The target is the bacterial endoribonuclease YbeY.

Target sequence: MSLFINVSGYKLVENKNITLILDSYLPNNLSTNKVSFDIVFVSKAKIQEMNKKYLNKDSATDVLSFALDQDFQTSSNLDQTINLGDVFICREMAKAKEHEINFLIVHGFLHLIGLDHSSLRQSQKWDKIEKKILTDLVIN

Starting minibinder sequence: SSSSSWAFRLRIRFDGHSYVIEAPRNISEEDLARMLELMNRLAEIARNFRRLQLLNGAGGNPSPEVREELAAMAEEFMRILAEIERLRERVERQ

Folding the sequences together gives this model.
């Protein structure tokens, strides 16, 4: 298993199944590396400030994702950890929207690996992968 | 140098600047391991720096305490980058 998820801002009992399942969905160009991303739990006030500053929206949201802007290339198999970026989650907003935390983790992960759902074609690919991951989480 | 002449290449953004770090293909195993260690530290600093900026820049200018922490991270980043340059120069002298 090459994926590791770092959690801060709240003590989450890590679900080994979510880490294992998401690991199987890493892009092929990352499958031979150690890969990590961070989940940072923040307050409603904080995520609302971030949503306004970085996305120009005045409302609070339950999840925001910021992919890390770096590129690592190698001509050999090196034991290098690649960090995908940060997923910020607000538990209060997740409860208000009736979203499970695992759903938000999956959503953030898809943004970090470079998926988008801003066009019809991108939305169809996003929905297919997201549904498959969420189904795997329920069965496992 | 070209992409075919390096063992690895890292492009990383830090504090509004882009940095490219390459290890030459003929690097020794020992020097490669050290260079990878230093690169991991750079990447960690860059990640933590951006996270701190994101968390503290949304409501306006960061507090003096946050600005001091960011400055300390930038100093450490530059120190490690300088260490990588010294290692690269040593390898290239061979």
């Amino acid at each position: 298993m090459s994926l590791f998820i770092n959690v801060s801002g709240y003590k989450l009992v890590e679900n080994k199944n979510i880490t294992l399942i998401l690991d199987s969905y890493l892009p092929n160009n990352l499958s031979t590396n150690k890969v990590s991303f961070d989940i940072v739990f923040v307050s409603k006030a904080k995520i609302q400030e971030m949503n306004k500053k970085y996305l120009n929206k005045d409302s609070a949201t339950d999840v925001l994702s910021f992919a890390l802007d770096q590129d690592f290339q190698t001509s050999s198999n090196l034991d290098q950890t690649i960090n995908l970026g940060d997923v910020f989650i607000c538990r209060e907003m997740a409860k208000a929207k009736e979203h499970e935390i695992n759903f938000l983790i999956v959503h953030g992960f898809l943004h970090l690996i470079g998926l988008d759902h801003s066009s019809l074609r991108q939305s169809q690919k996003w929905d297919k992968i997201e549904k498959k991951i969420l189904t795997d989480l329920v069965i496992n | 140098s070209s992409s075919s002449s390096w063992a690895f290449r890292l492009r990383i953004r830090f504090d509004g600047h882009s940095y490219v770090i390459e290890a030459p293909r003929n690097i020794s195993e020992e020097d490669l391991a050290r260079m990878l260690e230093l690169m991991n530290r750079l990447a960690e600093i860059a990640r933590n720096f951006r996270r701190l900026q994101l968390l503290n820049g949304a409501g306006g200018n960061p507090s003096p305490e946050v600005r001091e922490e960011l400055a300390a991270m930038a100093e450490e980043f530059m120190r490690i980058l300088a260490e990588i340059e010294r290692l690269r120069e040593r390898v290239e002298r061979q």

All structures and outcomes here come from computational prediction, and none from laboratory measurement.

## Design 1

Problem: The binder's strand residue R11 forms a salt bridge with target D69 and pairs its backbone with D71. Its helix residue N40 hydrogen-bonds to target Q80. Is R11->H/N40->Y predicted to make the binder less effective?

Solution: Yes, less effective, so the starting design remains the baseline. H11 keeps the backbone pairing but loses the salt bridge, while Y40 rests against Q80 without a hydrogen bond. Either lost polar interaction could be responsible.

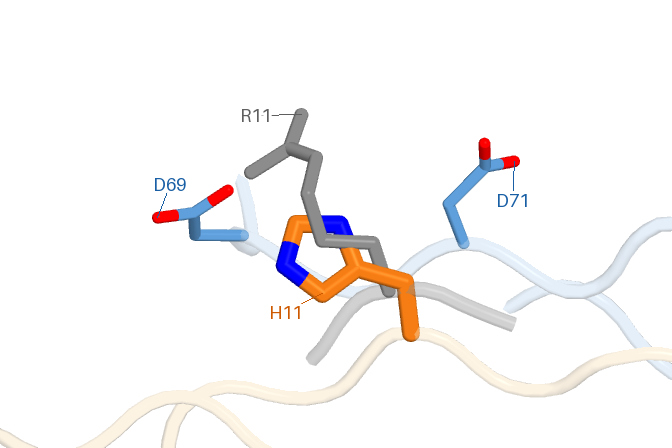
R11->H beside target D69 and D71, with the old side chain in gray, the new one in orange and target residues in blue. These views use one predicted model apiece and draw its polar contacts as dashes; the text follows the consensus of the predictions, so the two can differ.

## Design 2

Problem: On the binder's helix, R50 hydrogen-bonds to the backbone of target F66 and A67 and lies against F66 and L68. Does R50->P tend to improve or spoil predicted binding?

Solution: It spoils it badly, and no reliable bound structure emerges. Proline has no backbone NH and probably distorts the helix where it meets the target.

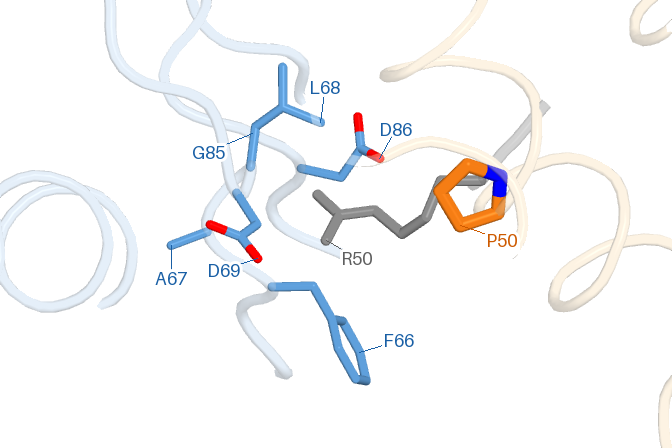
R50->P laid onto the baseline's pose, near target F66, A67 and L68.

## Design 3

Problem: The binder's helix residue L55 packs against target F88, and its backbone hydrogen-bonds to target K46. How does L55->E fare against the baseline in the prediction?

Solution: It fares far worse, with no trustworthy placement on the target. A charged carboxylate is likely a poor substitute for leucine against an aromatic ring.

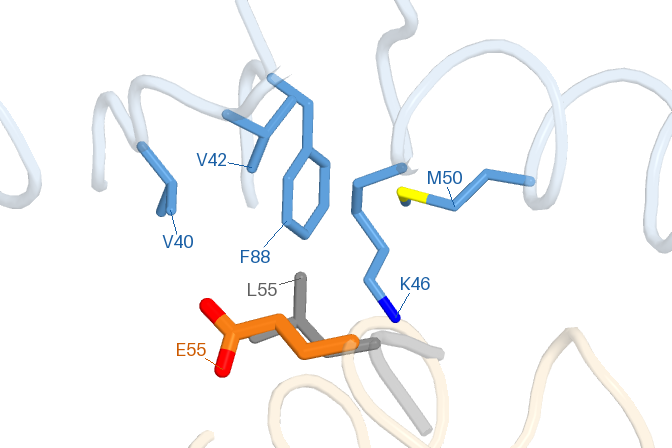
L55->E near target V40, V42, K46, M50 and F88.

## Design 4

Problem: The binder's strand residue R9 pairs its backbone with target Q73, and its helix residue L36 touches target L78. Is predicted binding diminished in R9->Y/L36->I?

Solution: Yes, greatly diminished, and the binding mode becomes uncertain. Isoleucine's branching may suit the helix poorly, or tyrosine may fit badly on the strand, but the two effects cannot be separated.

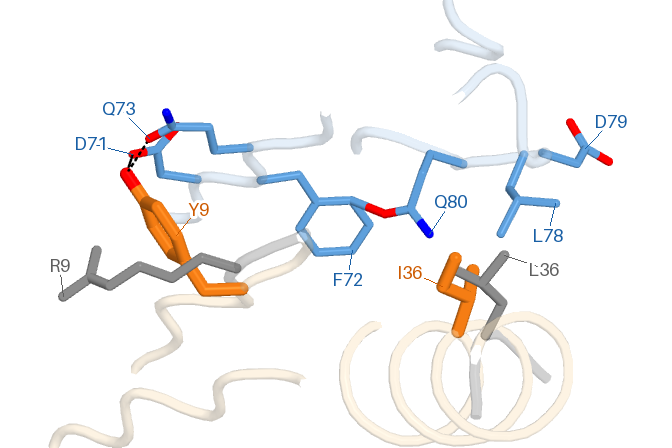
R9->Y/L36->I near target F72, Q73, L78 and Q80.

## Design 5

Problem: Suppose only replacements that improve predicted binding are worth making. Does R9->P, at the binder's backbone pairing with target Q73, qualify?

Solution: It doesn't; predicted binding falls sharply and no dependable complex is found. Proline cannot donate a backbone hydrogen bond, so it probably breaks the pairing between binder and target strands.

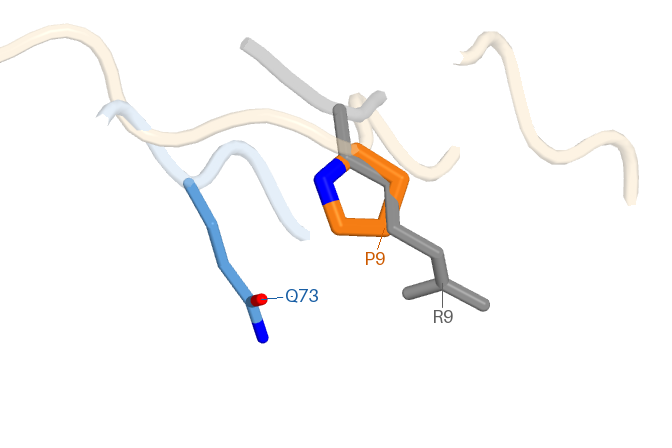
R9->P laid onto the baseline's pose, beside target Q73.

## Design 6

Problem: The binder's helix residue R51 forms salt bridges with target D38 and D86 and packs against them and F88. Does R51->Y improve the predicted affinity?

Solution: No, it drops steeply, leaving the pose in doubt. A bulky, neutral ring presumably cannot satisfy the aspartates as arginine's positive charge does.

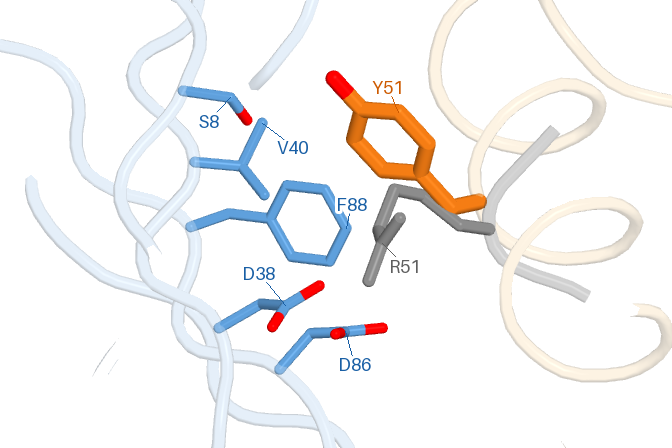
R51->Y near target D38, V40, D86 and F88.

## Design 7

Problem: R25, in a binder loop, only grazes target S75. Is R25->N expected to make the binder less effective?

Solution: No, about equally effective, and the baseline stays. N25 has no lasting contact with the target, which suggests that this position contributes little.

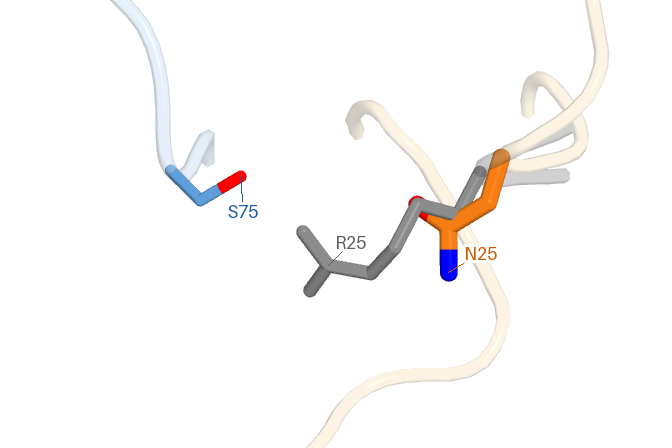
R25->N near target S75.

## Design 8

Problem: The binder's R9 pairs with the backbone of target Q73, and its loop residue A58 sits against target E49 and M50. Does R9->V/A58->Y tend to help or harm predicted binding?

Solution: It tends to harm it. V9 preserves the pairing, although binder W6 loses touch with Q73. Y58 leaves E49 and M50 to pack against target Y54 and make a backbone hydrogen bond with it. The ring may be too large for alanine's place, but valine could also be at fault.

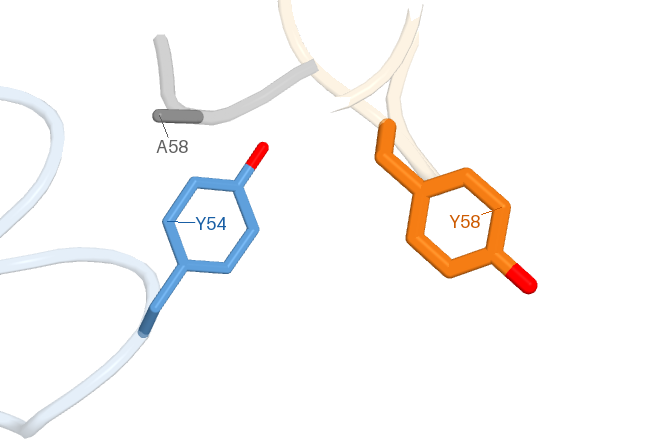
A58->Y beside target Y54, with the old binder laid onto the new pose.

## Design 9

Problem: R51->H replaces the binder arginine that bridges target D38 and D86 and touches F88. How does it compare with the baseline in the prediction?

Solution: It fares worse. H51 touches D38 and hydrogen-bonds to D86, but the salt bridges and F88 contact vanish. Neighbouring binder R50 also lets go of target F66 and A67. Histidine is probably too short and too seldom charged for this site.

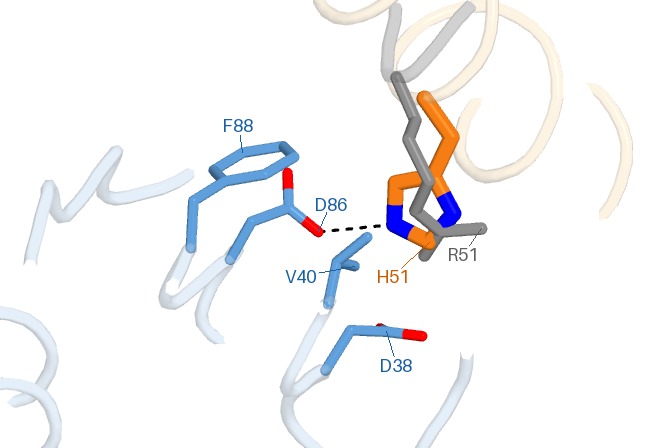
R51->H near target D38, V40, D86 and F88.

## Design 10

Problem: The binder's R50 reaches the backbone of target F66 and A67 and packs against F66 and L68. Is predicted binding diminished in R50->Q?

Solution: No, it is enhanced, and this design becomes the baseline. Q50 keeps only the hydrogen bond to A67. Elsewhere, binder W6 loses its backbone hydrogen bond to target S75, and binder R13 its salt bridge with target D69. These losses do not explain the gain, though a neutral, helix-friendly amide is evidently acceptable here.

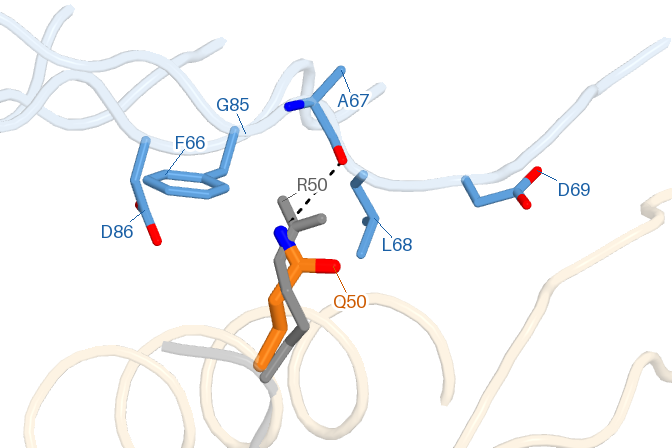
R50->Q near target F66, A67 and L68.

## Design 11

Problem: The binder's L36 rests against target L78. If only a predicted improvement counts, does L36->H qualify?

Solution: It doesn't; predicted binding is about flat, so leucine stays. H36 keeps the L78 contact and hydrogen-bonds to target Q80, while binder R47 and Q50 gain contact with target L68. However, binder M39 loses target F72 and Q80, and binder R51 loses target F88. The gains and losses may cancel.

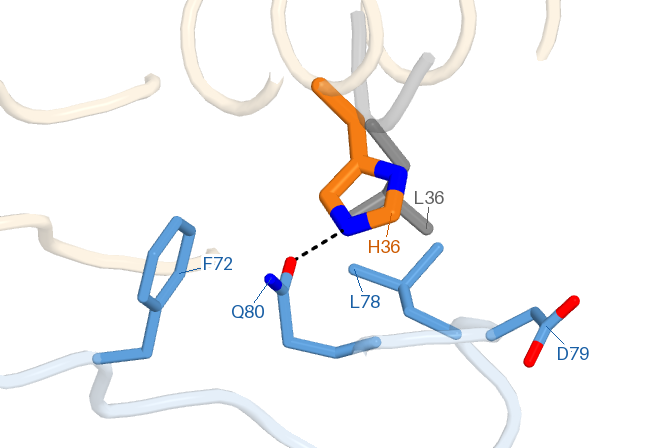
L36->H near target F72, L78 and Q80.

## Design 12

Problem: In the baseline, binder R51 bridges target D38 and D86 and also touches V40 and F88. Does R51->K raise the predicted affinity?

Solution: No, it drops a long way. K51 keeps the salt bridge to D38 but merely touches D86, and it loses V40 and F88. Together with the tyrosine and histidine results, this suggests that the site needs arginine's broad, charged guanidinium group to span the aspartates.

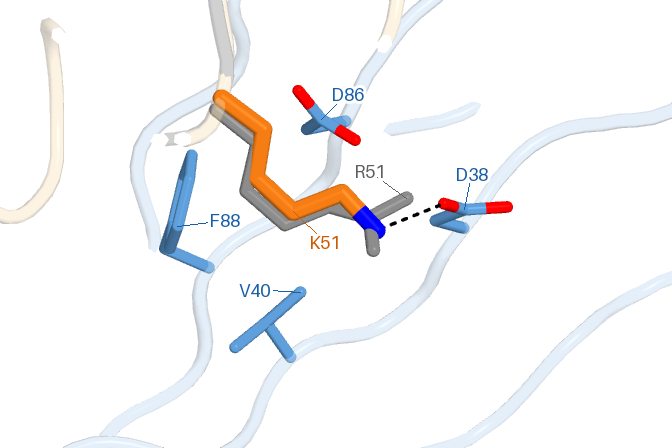
R51->K near target D38, V40, D86 and F88.

## Design 13

Problem: A43, on the binder's helix, makes only faint contact with target L68, Q70 and N83. Is A43->M predicted to leave the binder less effective?

Solution: No, more effective, and it joins R50->Q in the baseline. M43 reaches target I82. Binder L36 now touches target Q80, and binder R47 and Q50 touch target L68. The long, flexible, nonpolar side chain likely fills space that alanine leaves empty.

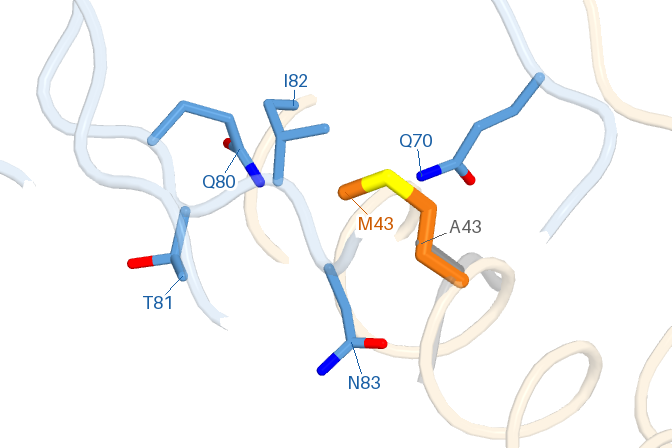
A43->M near target Q70, I82 and N83.

## Design 14

Problem: The binder's strand residue F8 lies against target F72, T74 and L78, and its L36 against target L78 and Q80. Does F8->M/L36->H tend to improve or spoil predicted binding?

Solution: It tends to improve it, and both replacements enter the baseline. M8 touches only F72, while H36 packs against F72 and L78 and hydrogen-bonds to Q80. Binder M43 gains target Q70 and F72, and binder R11 gains Q70, though binder M39 and R51 lose some packing.

L36->H alone makes little difference in Design 11, so the slimmer methionine may give histidine room beside F72. That is uncertain, because F8->M is not tested alone and the baseline now includes M43.

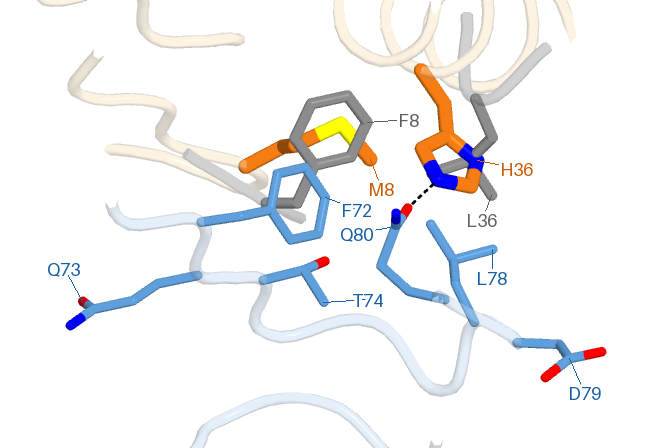
F8->M/L36->H near target F72, T74, L78 and Q80.

## Design 15

Problem: The binder's strand residue I12 touches target Q70. How is I12->H predicted to fare against the baseline?

Solution: It fares worse. H12 still touches Q70, but binder R11 no longer does, and binder A7 loses a backbone hydrogen bond to target S75. Isoleucine favors strands, so replacing it may loosen the pairing along this edge.

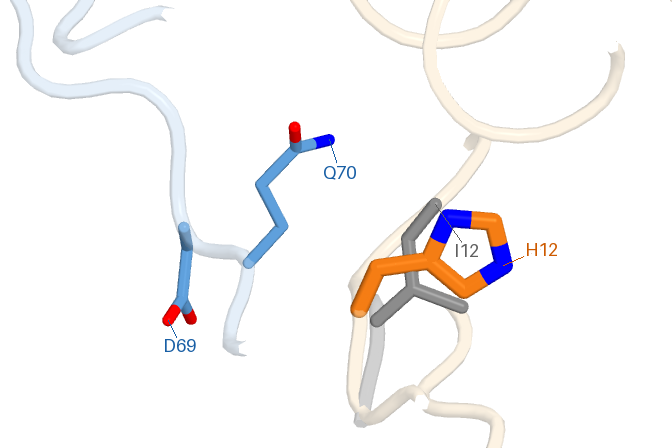
I12->H beside target D69 and Q70.

## Design 16

Problem: The binder's strand residue R13 touches target D69 and pairs with its backbone. Its helix residue L54 nestles among target Y54, F66 and F88, with a backbone hydrogen bond to Y54. Is predicted binding diminished in R13->N/L54->M?

Solution: Yes, diminished, so the baseline is unchanged. N13 keeps the D69 contacts and adds a hydrogen bond, while M54 keeps the aromatic neighbours but loses the bond to Y54. That lost bond or the removal of a positive charge near D69 could matter, but neither replacement is tested alone.

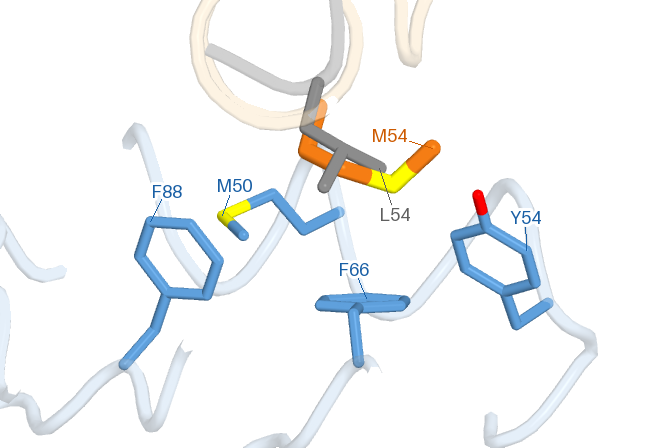
L54->M among target M50, Y54, F66 and F88.

## The final design

The best overall is Design 14, which carries F8->M/L36->H/A43->M/R50->Q. It is predicted to bind far better than the starting design, with a confidently modelled interface.

Final sequence: SSSSSWAMRLRIRFDGHSYVIEAPRNISEEDLARMHELMNRLMEIARNFQRLQLLNGAGGNPSPEVREELAAMAEEFMRILAEIERLRERVERQ

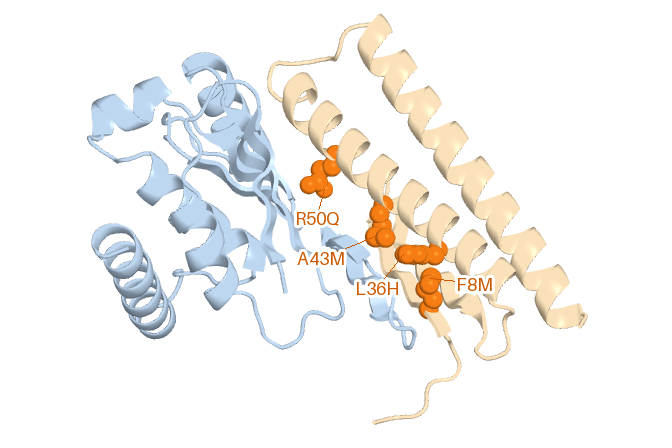
The final complex, with the target in pale blue, the binder in pale orange and the side chains that differ from the start as orange spheres.

## What the target wants

The predictions favor a binder strand, from A7 to R13, that pairs its backbone with the target from D69 to S75. The best design keeps binder R11 for the salt bridge to target D69 and strand-friendly I12 beside target Q70.

Around target F72, they favor nonpolar side chains at binder positions 8, 10, 39 and 43, with methionine preferred to alanine at 43. Binder H36, favored in combination with M8, joins N40 in hydrogen bonding to target Q80.

Farther along the helix, the clearest preference is for arginine at binder position 51, spanning target D38 and D86, with binder R47 also engaging D38. Glutamine is preferred to arginine at binder position 50, by the backbone of target A67. Binder L54 supplies nonpolar packing against target Y54, F66 and F88, and binder L55 against F88.

The predictions disfavor proline at binder positions 9 and 50, histidine at 12, glutamate at 55, and every tested substitute for R51, even lysine.